# Side-chain edits in an antibody Fv against a Synechococcus secreted protein

A helical tyrosine, touched by both chains of the starting antibody Fv, marked the site on the target, a putative conserved secreted protein from an unclassified Synechococcus.

Target sequence: MGSSPALARPWLYLSSFSHGGTGEACLRDARIALADFGFTRDVETSRFDSQEGGHVEALLSNAPVRAKIECDPKLGVTSLAVTGLNNDLTYDKYSDLFDAEW

Starting Fv: VH: QVHLVQSGAEVKEPGSSVTVSCKASGGKNRNYLISWVRQAPGQGLEWMGGIILESGTATSAQRFQGRVTFTADESTTTVYMDLSSLRSDDTAVYYCARSRIFYMIGDDDGIKLFFESWGQGTLVTVSS VL: EIVMTQSPATLSLSSGERATLSCRASRSIGTNVAWYQQKPGQAPRLLIYDASSRRTGFSARFAGSGSGTEFTLTISSLQSEDSAIYYCQQFDSSGRFTFGQGTKVEIK

This is the structural model for those sequences.
């Protein structure tokens, strides 16, 4: 945070969890979950050089909220991050994705 | 969205033990804490301890150490609280409550734990 | 162990009045405070998290504030459905929790 006056602080919610299965299943399920909860803008999928897992990210269709999911099947870990400028909405979307089936 | 469903009411004799279960529904993310909070008739809320579903790591409040055990069955997303050597002042409603484990950046950055979901409560009555 | 002390024990006010509930921590805890509403016969509900963030589903009449050792829950215009016991709760860096003893809010 610089010396700029009265700038709103962005909110970030981040967690990681043990997650089995293949990287492709995780990426597919992540894209579906993102879409189900309205993250349908600027959808991008990228894969690790190994082709074993990668990232999916997207913006909420009509608000400044971004989600990114990393699937790392080699470590057996999936990570979820949601960022935004409105805490209530950011927390609600984070909670939706945390509890979703993916 | 998330439901916590607890086992039914129990009537127990002093000196015995009770096990209360709490089943959590939803999702594949198991990195959350299930805590147990009790409330004696007409009294406030008292945290007893809890267990992280994913790791099985358990913590007990100091006053219950030696009497309470928390276990988890990750495959059914069910946690169990076993309270032993019951006495009449253990008569209470026992709640399970869930905290997602997450890192937050905002006003005070760090790991944050809040009881965002609660079970319906289980009355345990210990005869005098 | 961190002790959370709430005041007053009971707050009796008329509908439409402003309620102010206080919670003090025995040592500095940053914003690691939540407030819960509990109505008779029901489980508590998360009302405020991280000292000042209101849970979706609660009216904007509810506001939380404070940091460090002193925290406040304010209800700007009491409604009959706000009659409940309100608990503050802290968590610490070791993952332990304590509750205040509660403030009962009554509508005259």
């Amino acid at each position: 945070m610089g010396s700029s006056p009265a700038l709103a602080r962005p909110w970030l919610y981040l967690s990681s969890f043990s997650h089995g299965g293949t990287g492709e299943a995780c990426l597919r399920d992540a894209r579906i979950a993102l879409a189900d909860f309205g993250f349908t803008r600027d959808v991008e999928t990228s894969r690790f050089d190994s082709q074993e897992g990668g990232h999916v990210e997207a913006l909420l269709s009509n608000a400044p909220v971004r989600a990114k999911i990393e699937c790392d099947p080699k470590l057996g870990v999936t990570s979820l991050a949601v960022t935004g400028l409105n805490n209530d909405l950011t927390y609600d979307k984070y909670s939706d994705l945390f509890d979703a089936e993916w | 969205q998330v439901h916590l469903v607890q086992s039914g009411a129990e009537v127990k004799e002093p000196g015995s033990s009770v096990t209360v279960s709490c089943k959590a529904s939803g999702g594949k993310n198991r990195n959350y804490l299930i805590s147990w909070v009790r409330q004696a008739p007409g009294q406030g809320l008292e945290w007893m301890g809890g267990i992280i579903l994913e790791s099985g790591t358990a913590t007990s409040a100091q006053r219950f150490q030696g009497r309470v055990t928390f276990t988890a069955d990750e495959s059914t997303t069910t946690v169990y609280m076993d309270l032993s050597s019951l006495r009449s002042d253990d008569t209470a409603v026992y709640y399970c409550a869930r905290s997602r484990i997450f890192y937050m950046i905002g006003d005070d950055d760090g790991i944050k734990l809040f009881f965002e979901s609660w079970g319906q409560g289980t009355l345990v009555t210990v005869s005098s | 162990e961190i002790v959370m002390t709430q005041s007053p024990a009971t707050l009796s006010l008329s509908s439409g009045e402003r309620a102010t509930l206080s919670c003090r921590a025995s040592r500095s805890i940053g914003t690691n405070v939540a407030w819960y509403q509990q109505k008779p016969g029901q489980a508590p509900r998360l009302l405020i998290y991280d000292a000042s963030s209101r849970r979706t589903g609660f009216s904007a009449r509810f506001a939380g504030s404070g940091s460090g050792t002193e925290f406040t829950l304010t209800i700007s215009s009491l409604q009959s459905e706000d009659s409940a016991i309100y608990y503050c709760q802290q968590f610490d860096s070791s993952g332990r929790f304590t509750f205040g003893q509660g403030t009962k809010v009554e509508i005259k």

The tyrosine, Y91, shared its helix with D92, F98 and D99, beside a strand carrying W11, Y13 and F17. Target residues have no prefix, whereas H: and L: mark the binder's heavy and light chains, each numbered sequentially. All structures were modeled, and every binding outcome was a prediction from those models, not a measurement. Each variant was compared with the template, the best design up to that point.

## 1. Glutamate at H:100

The edit was R to E at position H:100, in CDR-H3. The arginine formed a salt bridge with D99, hydrogen-bonded to Y91 and S95, and lay against F98. Predicted affinity was far lower. The variant could not be placed reliably on the target, but a negative charge beside D99 would probably turn attraction into repulsion.

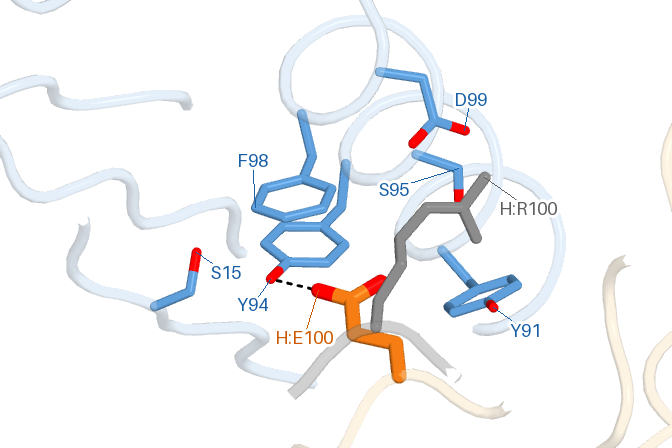
R to E at H:100 near Y91, S95, F98 and D99, with the old side chain gray, the new one orange and target residues blue. The close-ups each come from a single predicted structure, whose polar contacts are dashed; the discussion ignores those that don't recur across predictions.

## 2. Prolines at H:100 and H:114

R to P at position H:100 replaced the same arginine, alongside F to P at position H:114, a CDR-H3 residue without persistent target contact. The pair was disfavored by the calculation. H:P100 retained only F98 and H:P114 grazed Y91, while H:E116 and L:R55 reached Y91 and L:R54 bonded to D88. These gains apparently did not offset the arginine's lost bonds, although either proline could also have distorted the loop.

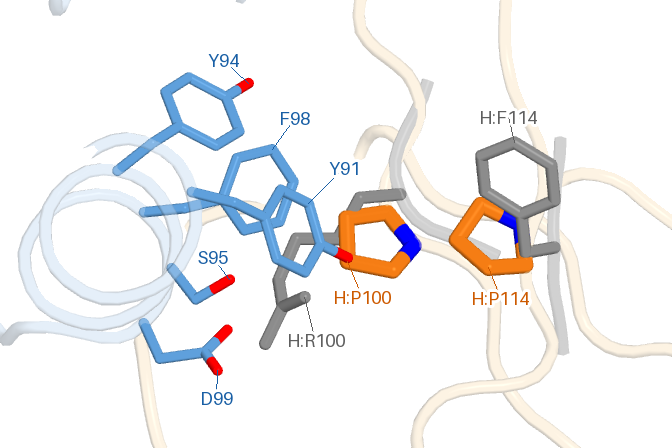
R to P at H:100 and F to P at H:114, with Y91, F98 and D99.

## 3. Leucine at H:101, valine at H:102

This CDR-H3 variant combined I to L at position H:101 with F to V at position H:102. The isoleucine brushed S15, Y94 and F98, and the phenylalanine nestled among Y13, Y91 and Y94. The pair was predicted to be neutral and was not kept. Leucine made the same light contacts, and valine still reached Y13 and Y94, which may have sufficed.

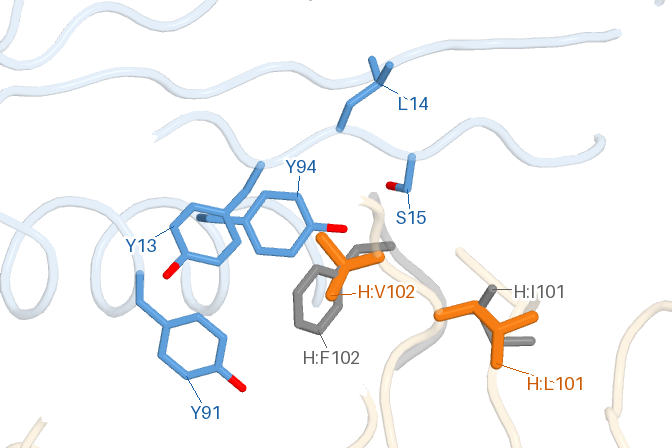
I to L at H:101 and F to V at H:102, with Y13, Y91 and Y94.

## 4. Serine at H:107, asparagine at L:54

D to S at position H:107 (CDR-H3) accompanied R to N at position L:54 (CDR-L2). The aspartate lightly touched R9 and W11, as the arginine did D88. Predicted affinity was higher, and the variant became the template. H:S107 settled against W11, while L:N54 still only brushed D88. Elsewhere, H:F114 and L:R55 closed on Y91, and L:R55 formed a salt bridge with D92. A small neutral residue may suit the tryptophan better, but neither edit was tested alone.

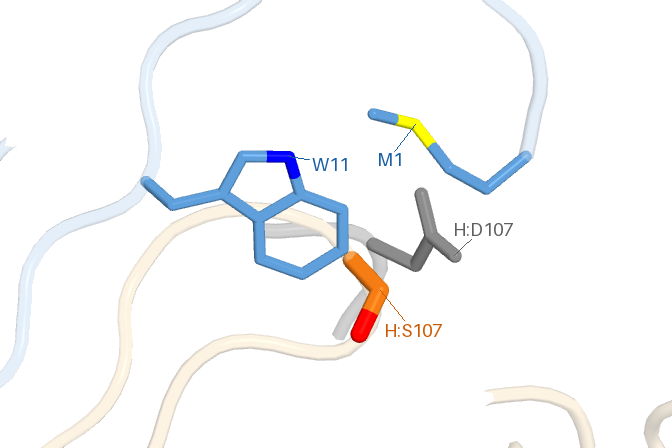
D to S at H:107, with M1 and W11.

## 5. Phenylalanine at H:54

E to F at position H:54 replaced a CDR-H2 glutamate that rested on F17 and S18 and hydrogen-bonded to the S18 backbone. The edit was expected to reduce affinity. The ring only skimmed S18, and the H:S107–W11 contact and L:R55–D92 salt bridge disappeared. This edge of the site seemed to prefer a hydrogen-bonding side chain.

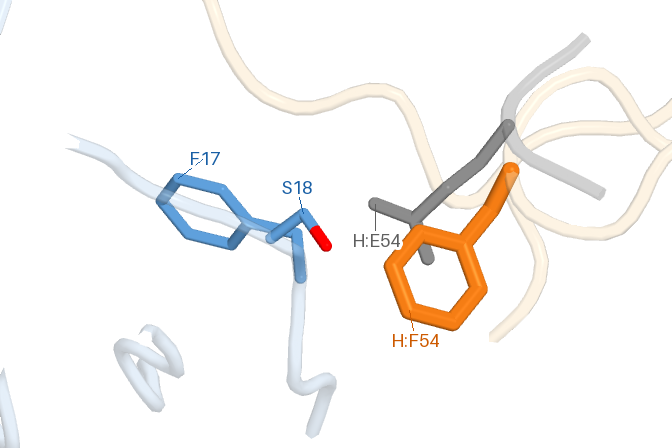
E to F at H:54, with F17 and S18.

## 6. Tyrosine at H:27, leucine at H:109

G to Y at position H:27 (CDR-H1) was paired with D to L at position H:109 (CDR-H3). The glycine shared a backbone hydrogen bond with D99, and the aspartate formed a salt bridge with R9. The variant was a much poorer predicted binder. Both interactions vanished: tyrosine leaned on E101, and leucine found no stable partner. Packing by H:E54 and H:F114 was also lost. Either edit could have been responsible.

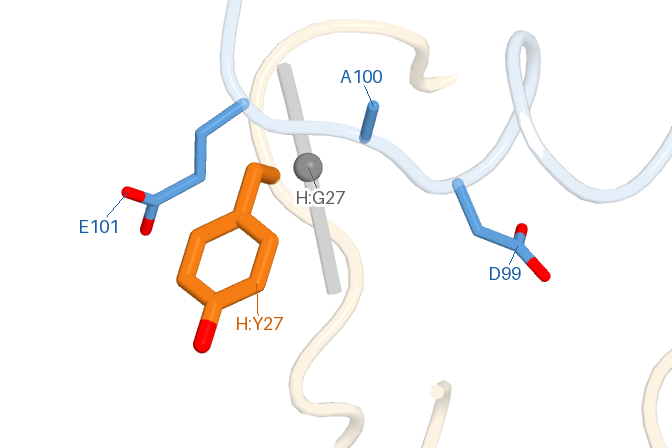
G to Y at H:27, with D99, A100 and E101.

## 7. Phenylalanine at L:49

Y to F at position L:49 removed the hydroxyl from a framework ring lying against Y91. The edit was favored by the calculation and entered the template. The ring contact persisted, H:E116 gained a hydrogen bond to Y91, and H:R100 lost its bond to S95. Removing the hydroxyl may have let the groups around Y91 settle more favorably.

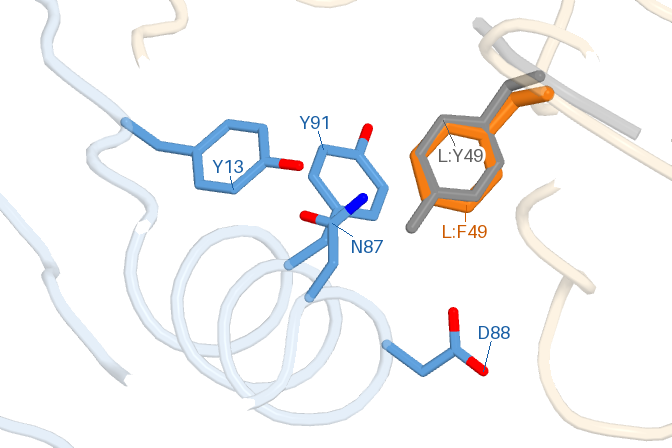
Y to F at L:49, with N87, D88 and Y91.

## 8. Phenylalanine at H:106

G to F at position H:106 altered a CDR-H3 glycine whose backbone hydrogen-bonded to R9. This was predicted to be strongly deleterious. The new ring met R9 and P10 in place of that bond. Hydrogen bonds gained elsewhere did not compensate, perhaps because the loop needed glycine's conformational freedom.

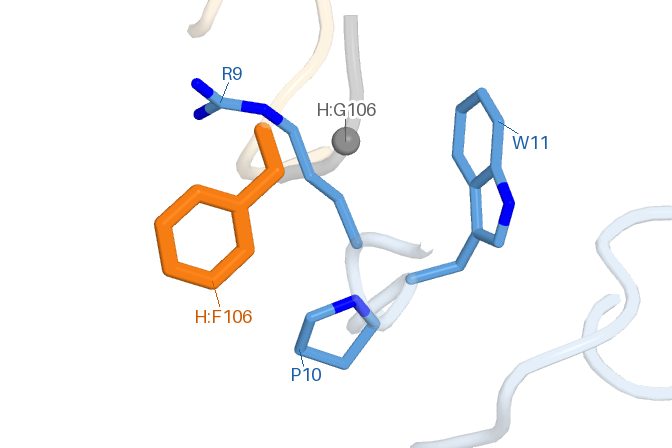
G to F at H:106, with R9, P10 and W11.

## 9. Phenylalanine at H:103

The edit was Y to F at position H:103, where the CDR-H3 backbone paired with that of L14. Predicted affinity was essentially unchanged, and the template kept tyrosine. The pairing survived, consistent with an interaction that did not need the hydroxyl.

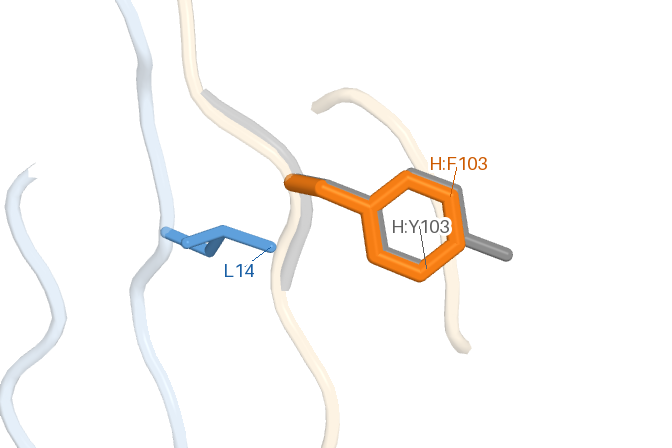
Y to F at H:103, with L14.

## 10. Asparagine at H:27, glutamate at L:50

G to N at position H:27 came with D to E at position L:50 (CDR-L2). The glycine bonded to the D99 backbone, whereas the aspartate had no regular partner. The pair was expected to enhance affinity, and both edits were carried forward. H:N27 bonded to the A100 backbone instead. H:R30 took over from H:N29 against F17 and F98 and bonded to the F98 backbone, while H:E54 left F17. As L:E50 remained unengaged, the rearrangement of CDR-H1 was a plausible but unisolated cause.

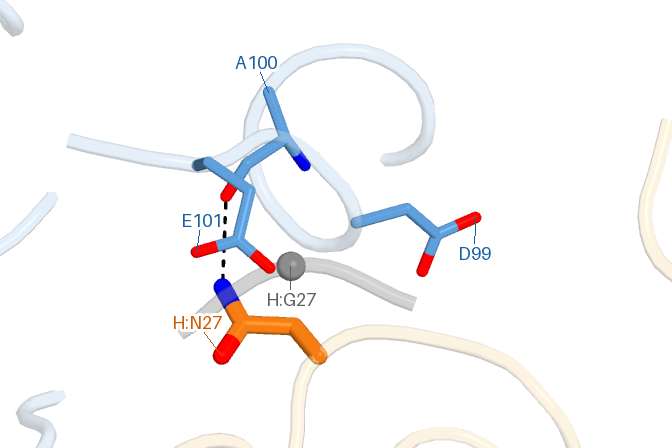
G to N at H:27, with D99, A100 and E101.

## 11. Histidine at H:102

F to H at position H:102 changed the ring among Y13, Y91 and Y94. The calculation showed no clear preference, so phenylalanine stayed. Histidine touched the same tyrosines, while contacts elsewhere were both gained and lost. Together with the earlier valine, this suggested a position tolerant of size and polarity changes.

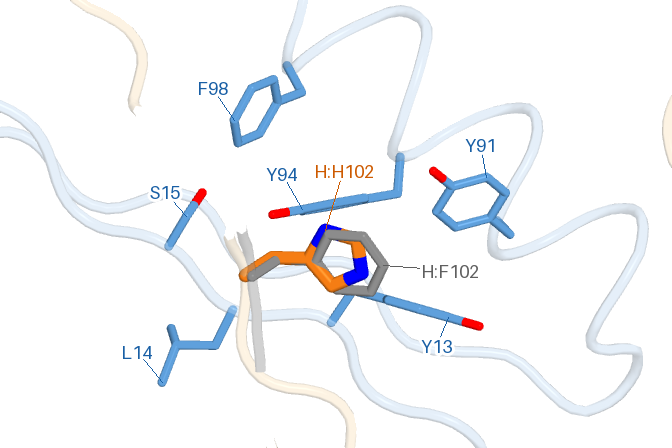
F to H at H:102, with Y13, Y91 and Y94.

## 12. Phenylalanine at H:101, threonine at H:105

I to F at position H:101 was combined with I to T at position H:105. In CDR-H3, the former isoleucine grazed F98, and the latter held L12 through packing and a backbone hydrogen bond. Predicted affinity was much lower. The contacts did not explain this, since H:F101 remained peripheral and H:T105 kept both interactions. Poorer nonpolar cover of L12 or crowding by the ring were possibilities.

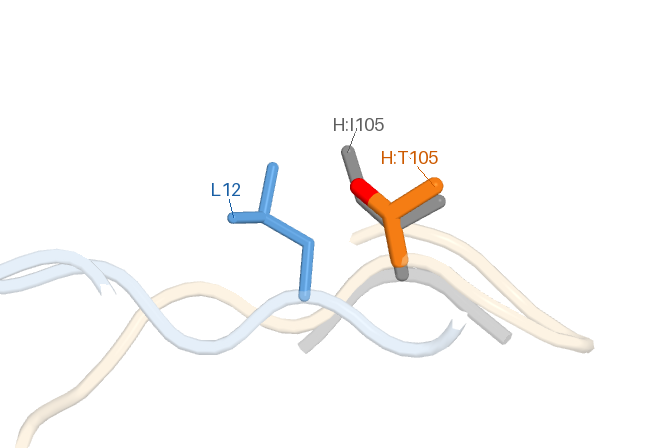
I to T at H:105, with L12.

## 13. Isoleucine at H:114

F to I at position H:114 replaced a ring that, in this template, rested on Y91. The edit was strongly disfavored by the calculation. Isoleucine scarcely reached Y91, and H:S107 left W11. A branched side chain probably could not reproduce the ring's reach and flat face.

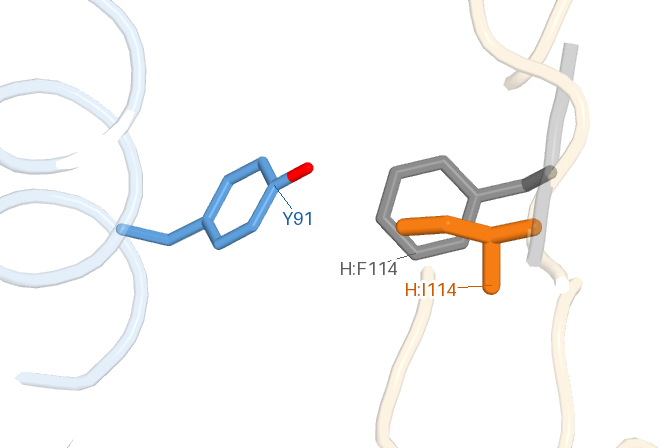
F to I at H:114, with Y91.

## 14. Tyrosine at H:114

F to Y at position H:114 added a hydroxyl to the same ring beside Y91. The result was a poorer predicted binder. Tyrosine made no lasting target contact, and H:E116 moved against Y91, as it had with isoleucine. The hydroxyl may have been hard to accommodate, so aromaticity alone seemed insufficient.

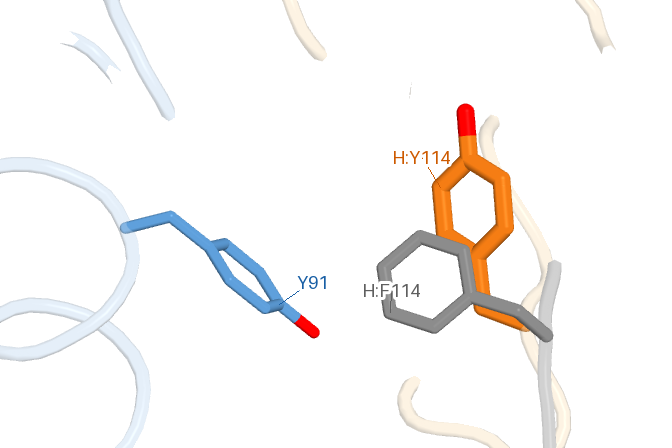
F to Y at H:114, with Y91.

## 15. Aspartate at L:50, alanine at L:55

E to D at position L:50 restored a starting residue, alongside R to A at position L:55, also in CDR-L2. The glutamate was unengaged, while the arginine lay along Y91 and paired with D92. The variant was predicted to be markedly deleterious. Neither new residue engaged the target, and the H:F102–Y91 and L:N54–D88 contacts were lost. Removal of the arginine was the likelier cause, though it was not tested separately.

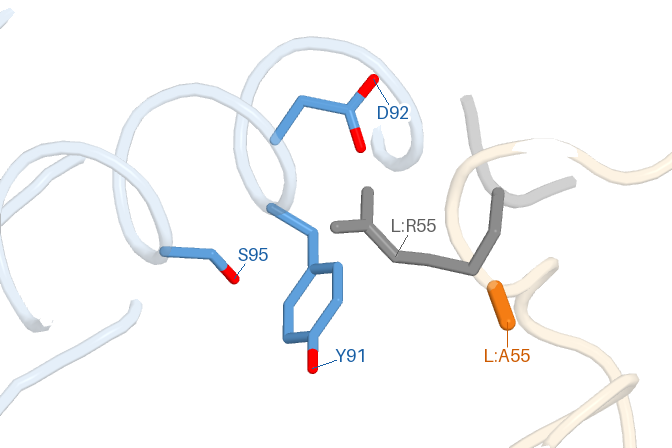
R to A at L:55, with Y91, D92 and S95.

## 16. Proline at H:100

R to P at position H:100, now alone, replaced the arginine that bonded to Y91 and D99 and lay across S95 and F98. The edit was expected to reduce affinity greatly. Proline kept only F98, and H:N31 lost its bond to S16. New contacts from H:V2 and H:E116 did not compensate. All replacements here pointed to a need for arginine's length and positive charge.

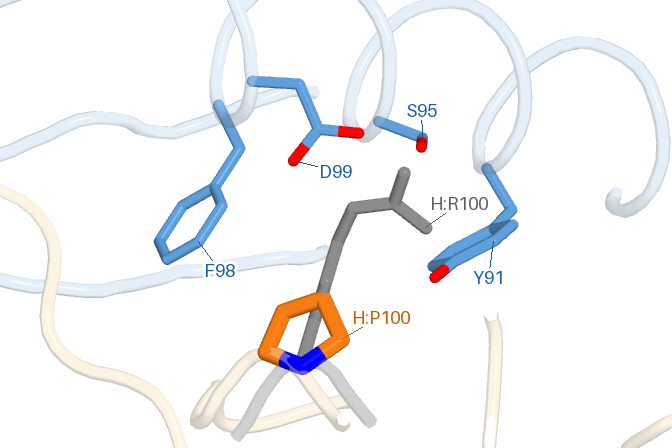
R to P at H:100, with Y91, S95, F98 and D99.

## Final design and target preferences

Variant 10 was the overall best, with far higher predicted affinity than the start. It carried H:N27, H:S107, L:F49, L:E50 and L:N54.

Final Fv: VH: QVHLVQSGAEVKEPGSSVTVSCKASGNKNRNYLISWVRQAPGQGLEWMGGIILESGTATSAQRFQGRVTFTADESTTTVYMDLSSLRSDDTAVYYCARSRIFYMIGSDDGIKLFFESWGQGTLVTVSS VL: EIVMTQSPATLSLSSGERATLSCRASRSIGTNVAWYQQKPGQAPRLLIFEASSNRTGFSARFAGSGSGTEFTLTISSLQSEDSAIYYCQQFDSSGRFTFGQGTKVEIK

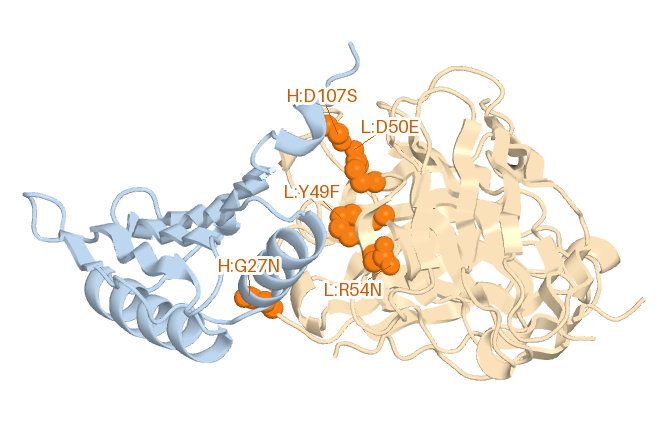
The final complex, with the target pale blue, the binder pale orange and side chains differing from the start as orange spheres.

The predictions favored arginines at H:100 and L:55, opposite the helix's D99 and D92, and phenylalanine over tyrosine at L:49 and H:114, against Y91. Along the strand, the favored designs kept backbone pairing from H:103 and H:105, glycine at H:106 and a hydrogen-bonding glutamate at H:54. Isoleucines at H:101 and H:105, serine at H:107 and asparagine at H:27 were supported only by paired edits, as was L:R55. H:102 and H:103 tolerated the side chains tried.

The calculation disfavored an acid or proline at H:100, phenylalanine at H:54 or H:106, and isoleucine or tyrosine at H:114. Although the site was rich in aromatic residues, no variant that introduced an additional ring raised predicted affinity.